Designing a Minibinder Against a Streptomyces Acyl Carrier Protein

A serine marks the site we are studying: in acyl carrier proteins, it is the residue that holds the phosphopantetheine arm. Our target is an acyl carrier protein from Streptomyces, and our binder is a helical miniprotein of 72 residues. All structures and binding effects here are inferred by computation, not measured.

Target sequence: MTDDLTSPLPVMAPDAALAILTDREAGTDAELMRGAALVHLTALVRQGLELDATEDVPADVPVDQLGVDSLLALEIGDHVFDATGAVLTVEDVARRPTLGGLAALIVADLRKQRPT

Starting binder sequence: SEEEIRRRLEKLSGRLQRLMQMIVDMDLRRMRENPGEAEAIAERLIEHLDKLRGATEEEGRKLLREYLEAEQ

In silico complex, binder last:
């Protein structure tokens, strides 16, 4: 008997990821936030490309190689803003980032928005 | 001309306005960095904004995709 769904780990559901990203409590771990941002982005890409739950969305591949065009990238940025308040620019997506890179940008922007 | 861009942008709503705001921000930076092309950039942007007025969501996405592809 093998209980081995050993897929690469998003250890959290997409709605749990959004809760982490929108939680304004002090002390939120940056690594946890980055993982949450990646989960959120992966769900958005999966939805925009109409991928089913079994299809991989690698975090270390430039998004244009996943089939994300400029408009979809911009729409993903709008959804990120709508859900979290993080801002991604047209230039950010035009640099052909990976999802890991976009996750880092989201976290960096959210931390910048936590001003006095 | 910048006021004309802003006025047209304000007439859009919802997702189209937010997506177009991102594009306008990029093009305004390009105009500052390229003064010799600024008028052409502004005219193209205004023409695109005029097409978006009255477009459905589907038509708007198509127009945005075409604009973004032309910028590349």
């Amino acid at each position: 008997m093998t209980d081995d769904l050993t897929s690469p780990l998003p250890v959290m559901a997409p709605d749990a990821a959004l809760a982490i990203l929108t939680d304004r409590e002090a002390g939120t771990d940056a690594e946890l936030m980055r993982g949450a941002a990646l989960v959120h982005l992966t769900a958005l890409v999966r939805q925009g490309l109409e991928l089913d739950a079994t299809e991989d969305v690698p975090a270390d591949v430039p998004v244009d190689q996943l089939g994300v065009d400029s408009l979809l990238a911009l729409e993903i940025g709008d959804h990120v803003f709508d859900a979290t308040g993080a801002v991604l620019t047209v230039e950010d997506v035009a640099r052909r980032p990976t999802l890991g890179g976009l996750a880092a940008l989201i976290v960096a922007d959210l931390r910048k928005q936590r001003p006095t | 001309s910048e006021e004309e861009i802003r006025r047209r942008l304000e007439k859009l709503s919802g997702r189209l306005q937010r997506l177009m705001q991102m594009i306008v921000d990029m093009d305004l930076r390009r105009m500052r960095e390229n003064p010799g092309e600024a008028e052409a950039i502004a005219e193209r942007l205004i023409e695109h904004l005029d097409k978006l007025r009255g477009a459905t969501e589907e038509e708007g996405r198509k127009l945005l995709r075409e604009y973004l592809e032309a910028e590349q």

That serine is the target's Ser70. It shares a helix with Leu71, Leu74, Glu75 and Asp78, while Asp69 lies in the preceding loop and Val90 and Glu91 sit on another helix. The binder faces this greasy, acidic surface with its second and fourth helices. Each step mutates the working design, meaning the best binder so far, and is judged against it.

Q: What would you expect from methionine in place of Arg29, on the binder's second helix?

A: Expect weaker binding, likely. Arg29 forms a salt bridge with the target's Glu91, whereas uncharged methionine finds no lasting partner. The binder's Met26 also loses touch with Glu91.

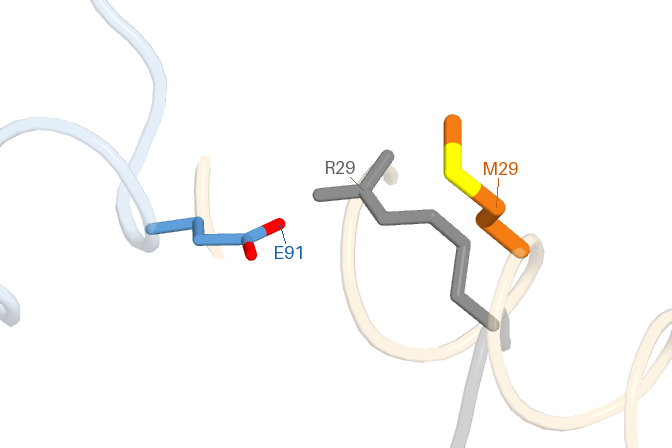
Methionine in place of Arg29 near the target's Glu91, with the old side chain gray, the new one orange and the target blue. Each close-up shows one of several predicted models, with close polar atoms joined by dashes; the text goes by what most predictions agree on, which may be fewer bonds.

Q: How is binding affected by histidine in place of Leu19, valine in place of Met26 and lysine in place of Arg29, all on the second helix?

A: Very negatively, the prediction says. Leu19 rests against the target's Leu74 and Glu75, Met26 against its Val90 and Glu91, and Arg29 pairs with that same Glu91. The variant has no reliable bound arrangement. A polar ring may suit Leu74 poorly, but we cannot separate the three mutations.

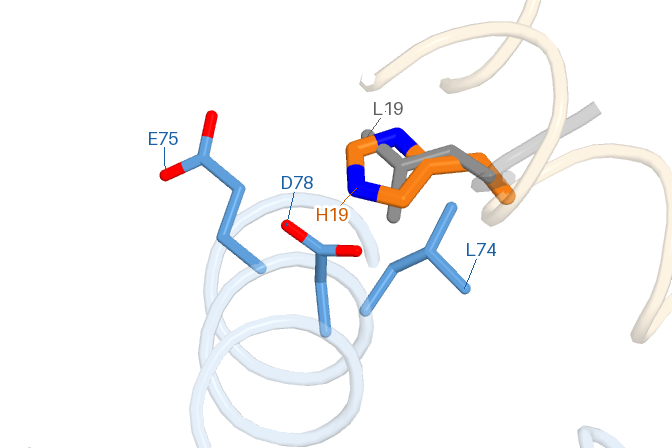
Histidine in place of Leu19, with the target's Leu74, Glu75 and Asp78.

Q: Do glutamine in place of Leu19 and glycine in place of Gln72, the binder's last residue, raise binding?

A: They don't; predicted binding falls sharply. The mutations remove the leucine lying on the target's Leu74 and the side chain that hydrogen-bonds to its Ser70. Either loss could matter, and no dependable complex emerges to tell us which.

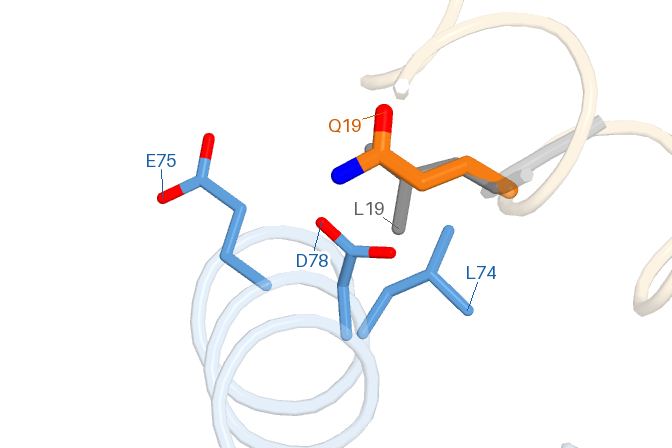
Glutamine in place of Leu19, beside the target's Leu74, Glu75 and Asp78.

Q: Would a variant with tyrosine in place of Arg18, on the second helix, bind less well than the working design?

A: Yes, far less well, as modelled. Arg18 lies along the target's Asp78 and forms a salt bridge with it. With tyrosine, the binder's placement becomes uncertain. The trouble may be the bulky, rigid ring as much as the missing charge.

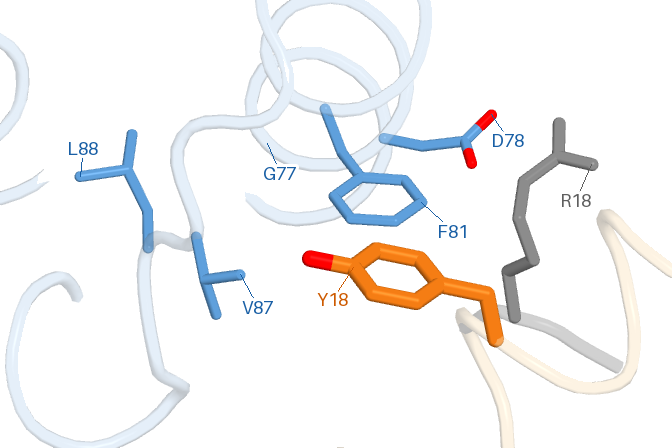
Tyrosine in place of Arg18, with the target's Gly77, Asp78, Phe81, Val87 and Leu88.

Q: How would you rate asparagine in place of Leu68, on the binder's fourth helix?

A: Very harmful to predicted binding. Leu68 nestles against the target's Ser70, Leu71 and Leu74, and the variant settles into no convincing position. A short polar amide is probably a poor partner for those leucines.

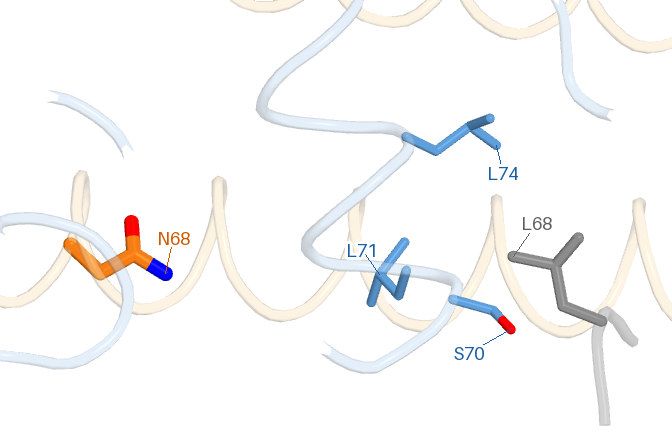
Asparagine in place of Leu68, overlaid on the earlier design's pose, with the target's Ser70, Leu71 and Leu74.

Q: What is your best estimate for phenylalanine in place of Met22, tryptophan in place of Ile23 and tyrosine in place of Arg61: is binding strengthened, weakened or preserved?

A: Greatly weakened, by this estimate. From the second helix, Met22 and Ile23 both press on the target's Leu74. From the fourth, Arg61 covers its Leu71 and pairs with its Glu75. Three aromatic side chains may overcrowd the interface, though there is no trustworthy complex in which to check.

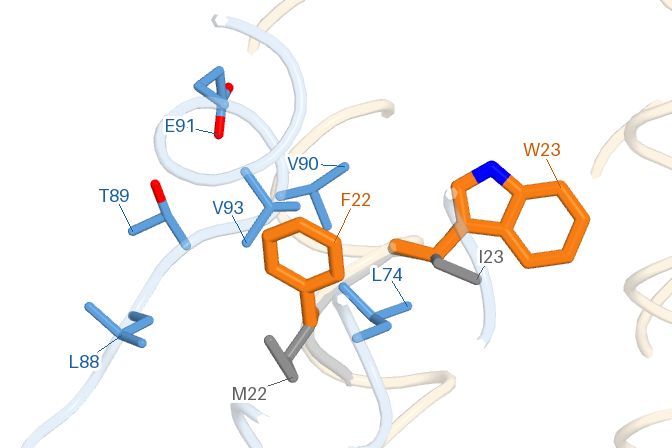
Phenylalanine in place of Met22 and tryptophan in place of Ile23, overlaid on the earlier pose, with target residues including Leu74, Leu88 and Val90.

Q: What would you expect from tyrosine in place of Leu19, leucine in place of Arg61 and serine in place of Gln72?

A: Expect weaker binding. The binder gives up its salt bridge to the target's Glu75, enlarges a side chain facing Leu74 and shortens the one reaching Ser70. Any of these might contribute, but the docking is too uncertain to reveal new contacts.

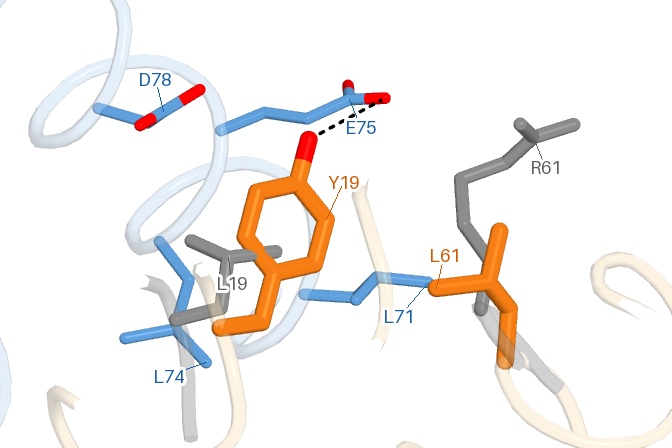
Tyrosine in place of Leu19 and leucine in place of Arg61, with the target's Leu71, Leu74, Glu75 and Asp78.

Q: How is binding affected by asparagine in place of Arg15, glycine in place of Leu19 and serine in place of Gln72?

A: Negatively, by a wide computed margin. Arg15, on the second helix, makes a salt bridge with the target's Asp78 and both touches and hydrogen-bonds to its His79. Glycine at position 19 offers the target's Leu74 no side chain and may loosen the helix. No clear binding mode appears, and no single mutation can be blamed.

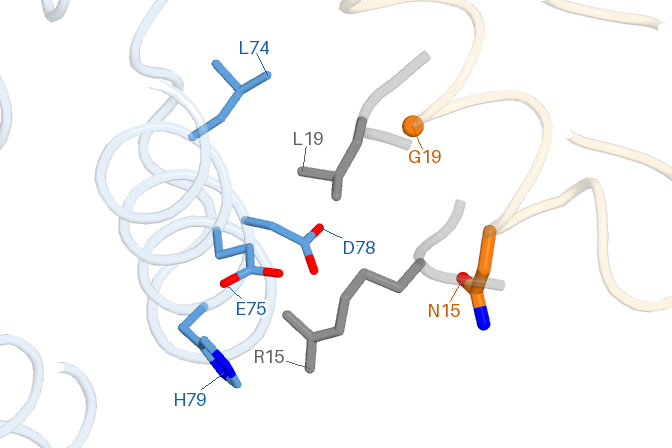
Asparagine in place of Arg15 and glycine in place of Leu19, overlaid on the earlier pose, with the target's Leu74, Glu75, Asp78 and His79.

Q: Does asparagine in place of Leu68, together with leucine in place of Gln72, raise binding?

A: It doesn't; it lowers predicted binding. Asn68 touches and hydrogen-bonds to the target's Ser70 but leaves Leu71 and Leu74, and the binder's Met22 slips off Leu74 too. The new leucine trades glutamine's hydrogen bond to Ser70 for contact with the target's Val90. That may explain why the drop is milder than with Asn68 alone.

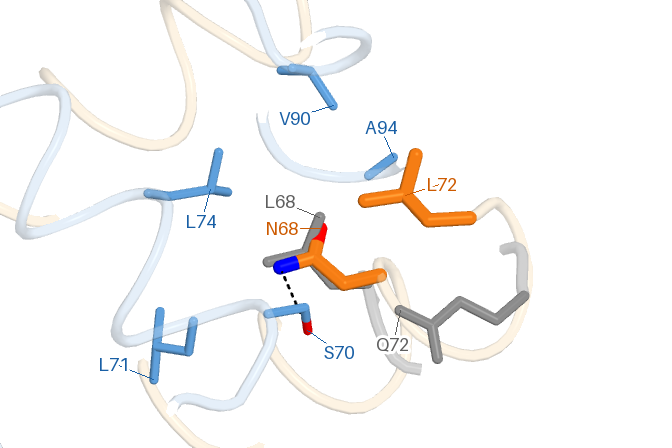
Asparagine in place of Leu68 and leucine in place of Gln72, with target residues including Ser70, Leu71, Leu74 and Val90.

Q: Would a variant with isoleucine in place of Leu64, on the fourth helix, bind less well than the working design?

A: No, it is predicted to bind better. Leu64 sits against the target's Leu71, while isoleucine, equally hydrophobic but branched closer to the backbone, only grazes it here. The contacts do not explain the gain. This variant replaces the starting binder as the working design.

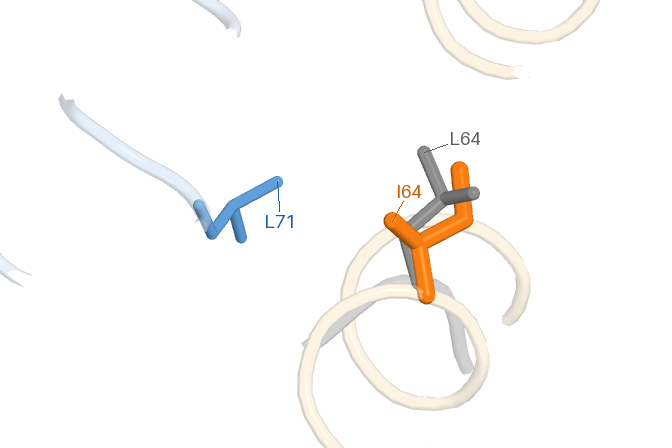
Isoleucine in place of Leu64, beside the target's Leu71.

Q: How would you rate valine in place of Arg29?

A: Harmful, by the prediction. Valine makes no lasting contact, so the salt bridge to the target's Glu91 disappears. The binder's Met26 again parts from Glu91, and its Gln72 loses the hydrogen bond to the target's Ser70. As methionine also falls short here, the positive charge probably matters.

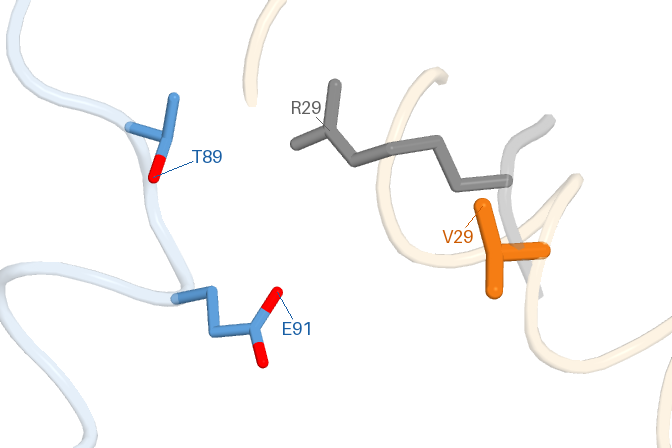
Valine in place of Arg29, with the target's Thr89 and Glu91.

Q: By your best estimate, does valine in place of Leu68 strengthen, weaken or preserve binding?

A: It weakens it severely, by this estimate. In the working design, Leu68 leans on the target's Ser70 and Leu74, and the shorter valine merely brushes them. Being hydrophobic seems insufficient without leucine's reach.

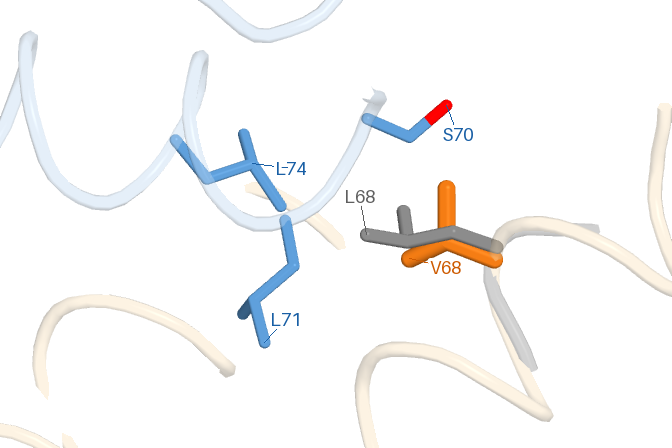
Valine in place of Leu68, with the target's Ser70, Leu71 and Leu74.

Q: What would you expect from arginine in place of Leu19, histidine in place of Arg61 and tryptophan in place of Ile64?

A: Expect much weaker binding. A charge replaces the leucine on the target's Leu74, the arginine paired with its Glu75 is gone, and a large ring replaces a light contact with its Leu71. Each is a plausible cause, but the variant cannot be placed reliably.

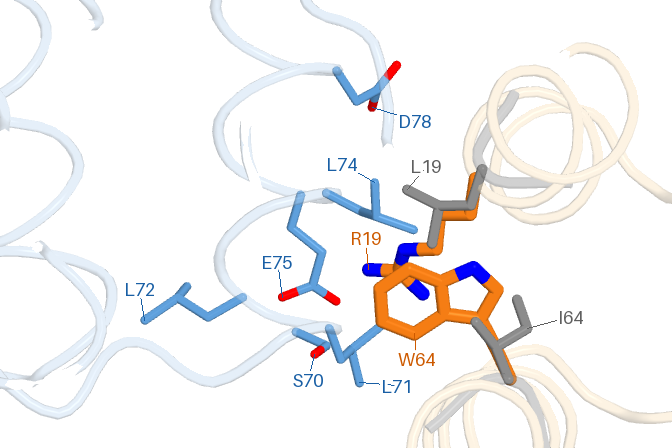
Arginine in place of Leu19 and tryptophan in place of Ile64, overlaid on the earlier pose, with target residues including Leu71, Leu74 and Glu75.

Q: How is binding affected by glycine in place of Arg18 and histidine in place of Met26?

A: Positively, as modelled. His26 keeps methionine's contacts with the target's Val90 and Glu91 and adds a hydrogen bond to Glu91. Gly18 gives up the salt bridge and scarcely reaches the target's Asp78. Meanwhile, the binder's Met22 gains contact with the target's Gly77, and Leu68 with the target's Leu71. The new hydrogen bond may outweigh the lost salt bridge, though neither mutation is tested alone. Both join the working design.

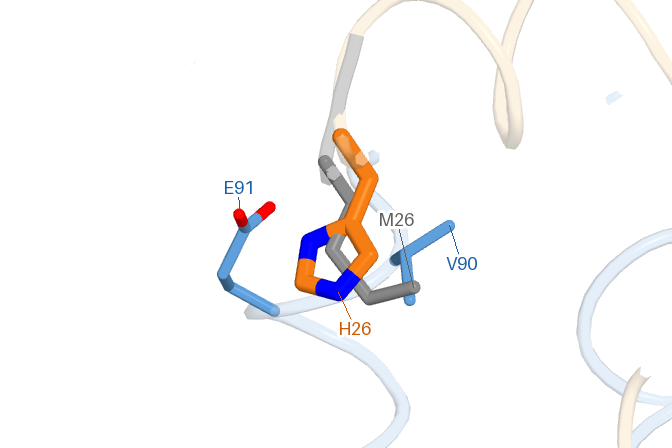
Histidine in place of Met26, with the target's Val90 and Glu91.

Q: Does glutamine in place of Leu68 raise binding?

A: It doesn't; computed binding drops steeply. Leucine meets the target's Ser70, Leu71 and Leu74, whereas glutamine keeps only Leu74. It has the length that valine lacks, but its polar tip probably suits this patch badly.

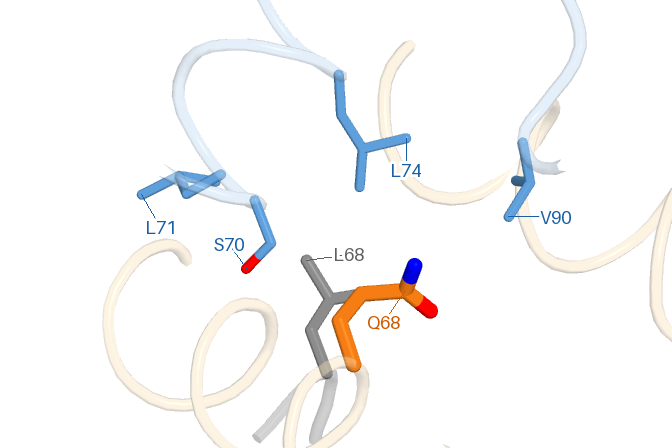
Glutamine in place of Leu68, with the target's Ser70, Leu71, Leu74 and Val90.

Q: Would a variant with leucine in place of Arg15, arginine in place of Gly18 and asparagine in place of Glu47 bind less well than the working design?

A: No, it is expected to bind better. Arg18 recovers its packing and salt bridge with the target's Asp78. Leu15 abandons the contacts with the target's His79 and only skims Glu75 and Asp78. Position 47, on the binder's third helix, has no stable target contact before or after. The binder's Met22 lets go of the target's Gly77 and Asp78, and Leu68 of its Leu71. The restored salt bridge is a plausible contributor, but the gain belongs to the set, and all three mutations are kept.

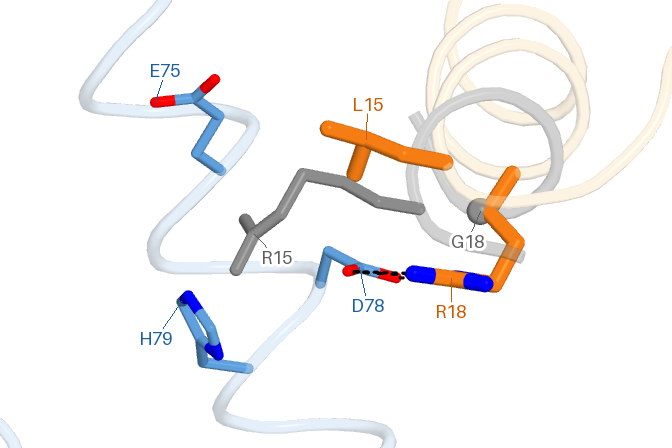
Leucine in place of Arg15 and arginine in place of Gly18, with the target's Glu75, Asp78 and His79.

This design is the best overall, with a confidently modelled interface and far better predicted binding than the start. It carries leucine in place of Arg15, histidine in place of Met26, asparagine in place of Glu47 and isoleucine in place of Leu64.

Final binder sequence: SEEEIRRRLEKLSGLLQRLMQMIVDHDLRRMRENPGEAEAIAERLINHLDKLRGATEEEGRKLIREYLEAEQ

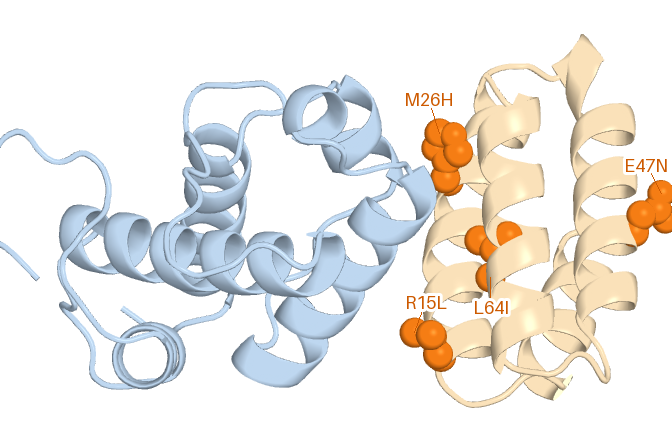
The whole final complex, with the target pale blue, the binder pale orange and the side chains that differ from the start as orange spheres.

So what does this target want from a binder? The predictions favor a hydrophobic center of well-fitted side chains. The binder's Leu19, Met22, Ile23 and Leu68 gather around the target's Leu74, and in the final model Ile64 rests on its Leu71. The evidence is clearest at position 68, which also meets the target's Ser70, where leucine is strongly preferred to valine, asparagine and glutamine.

Around that center, the predictions favor arginines facing the acids: binder Arg18 with target Asp78, Arg29 with Glu91, Arg61 with Glu75 and Arg65 with Asp69, although that last pair is never put to the test. Histidine at position 26 appears to fit well, touching the target's Val90 while hydrogen-bonding to its Glu91.

They disfavor hydrophobic replacements for Arg29, tyrosine at position 18, and shorter or polar side chains at position 68. Replacing Leu19 or Arg61, or crowding the center with aromatic rings, also looks unfavorable, though those mutations appear only in combination with others.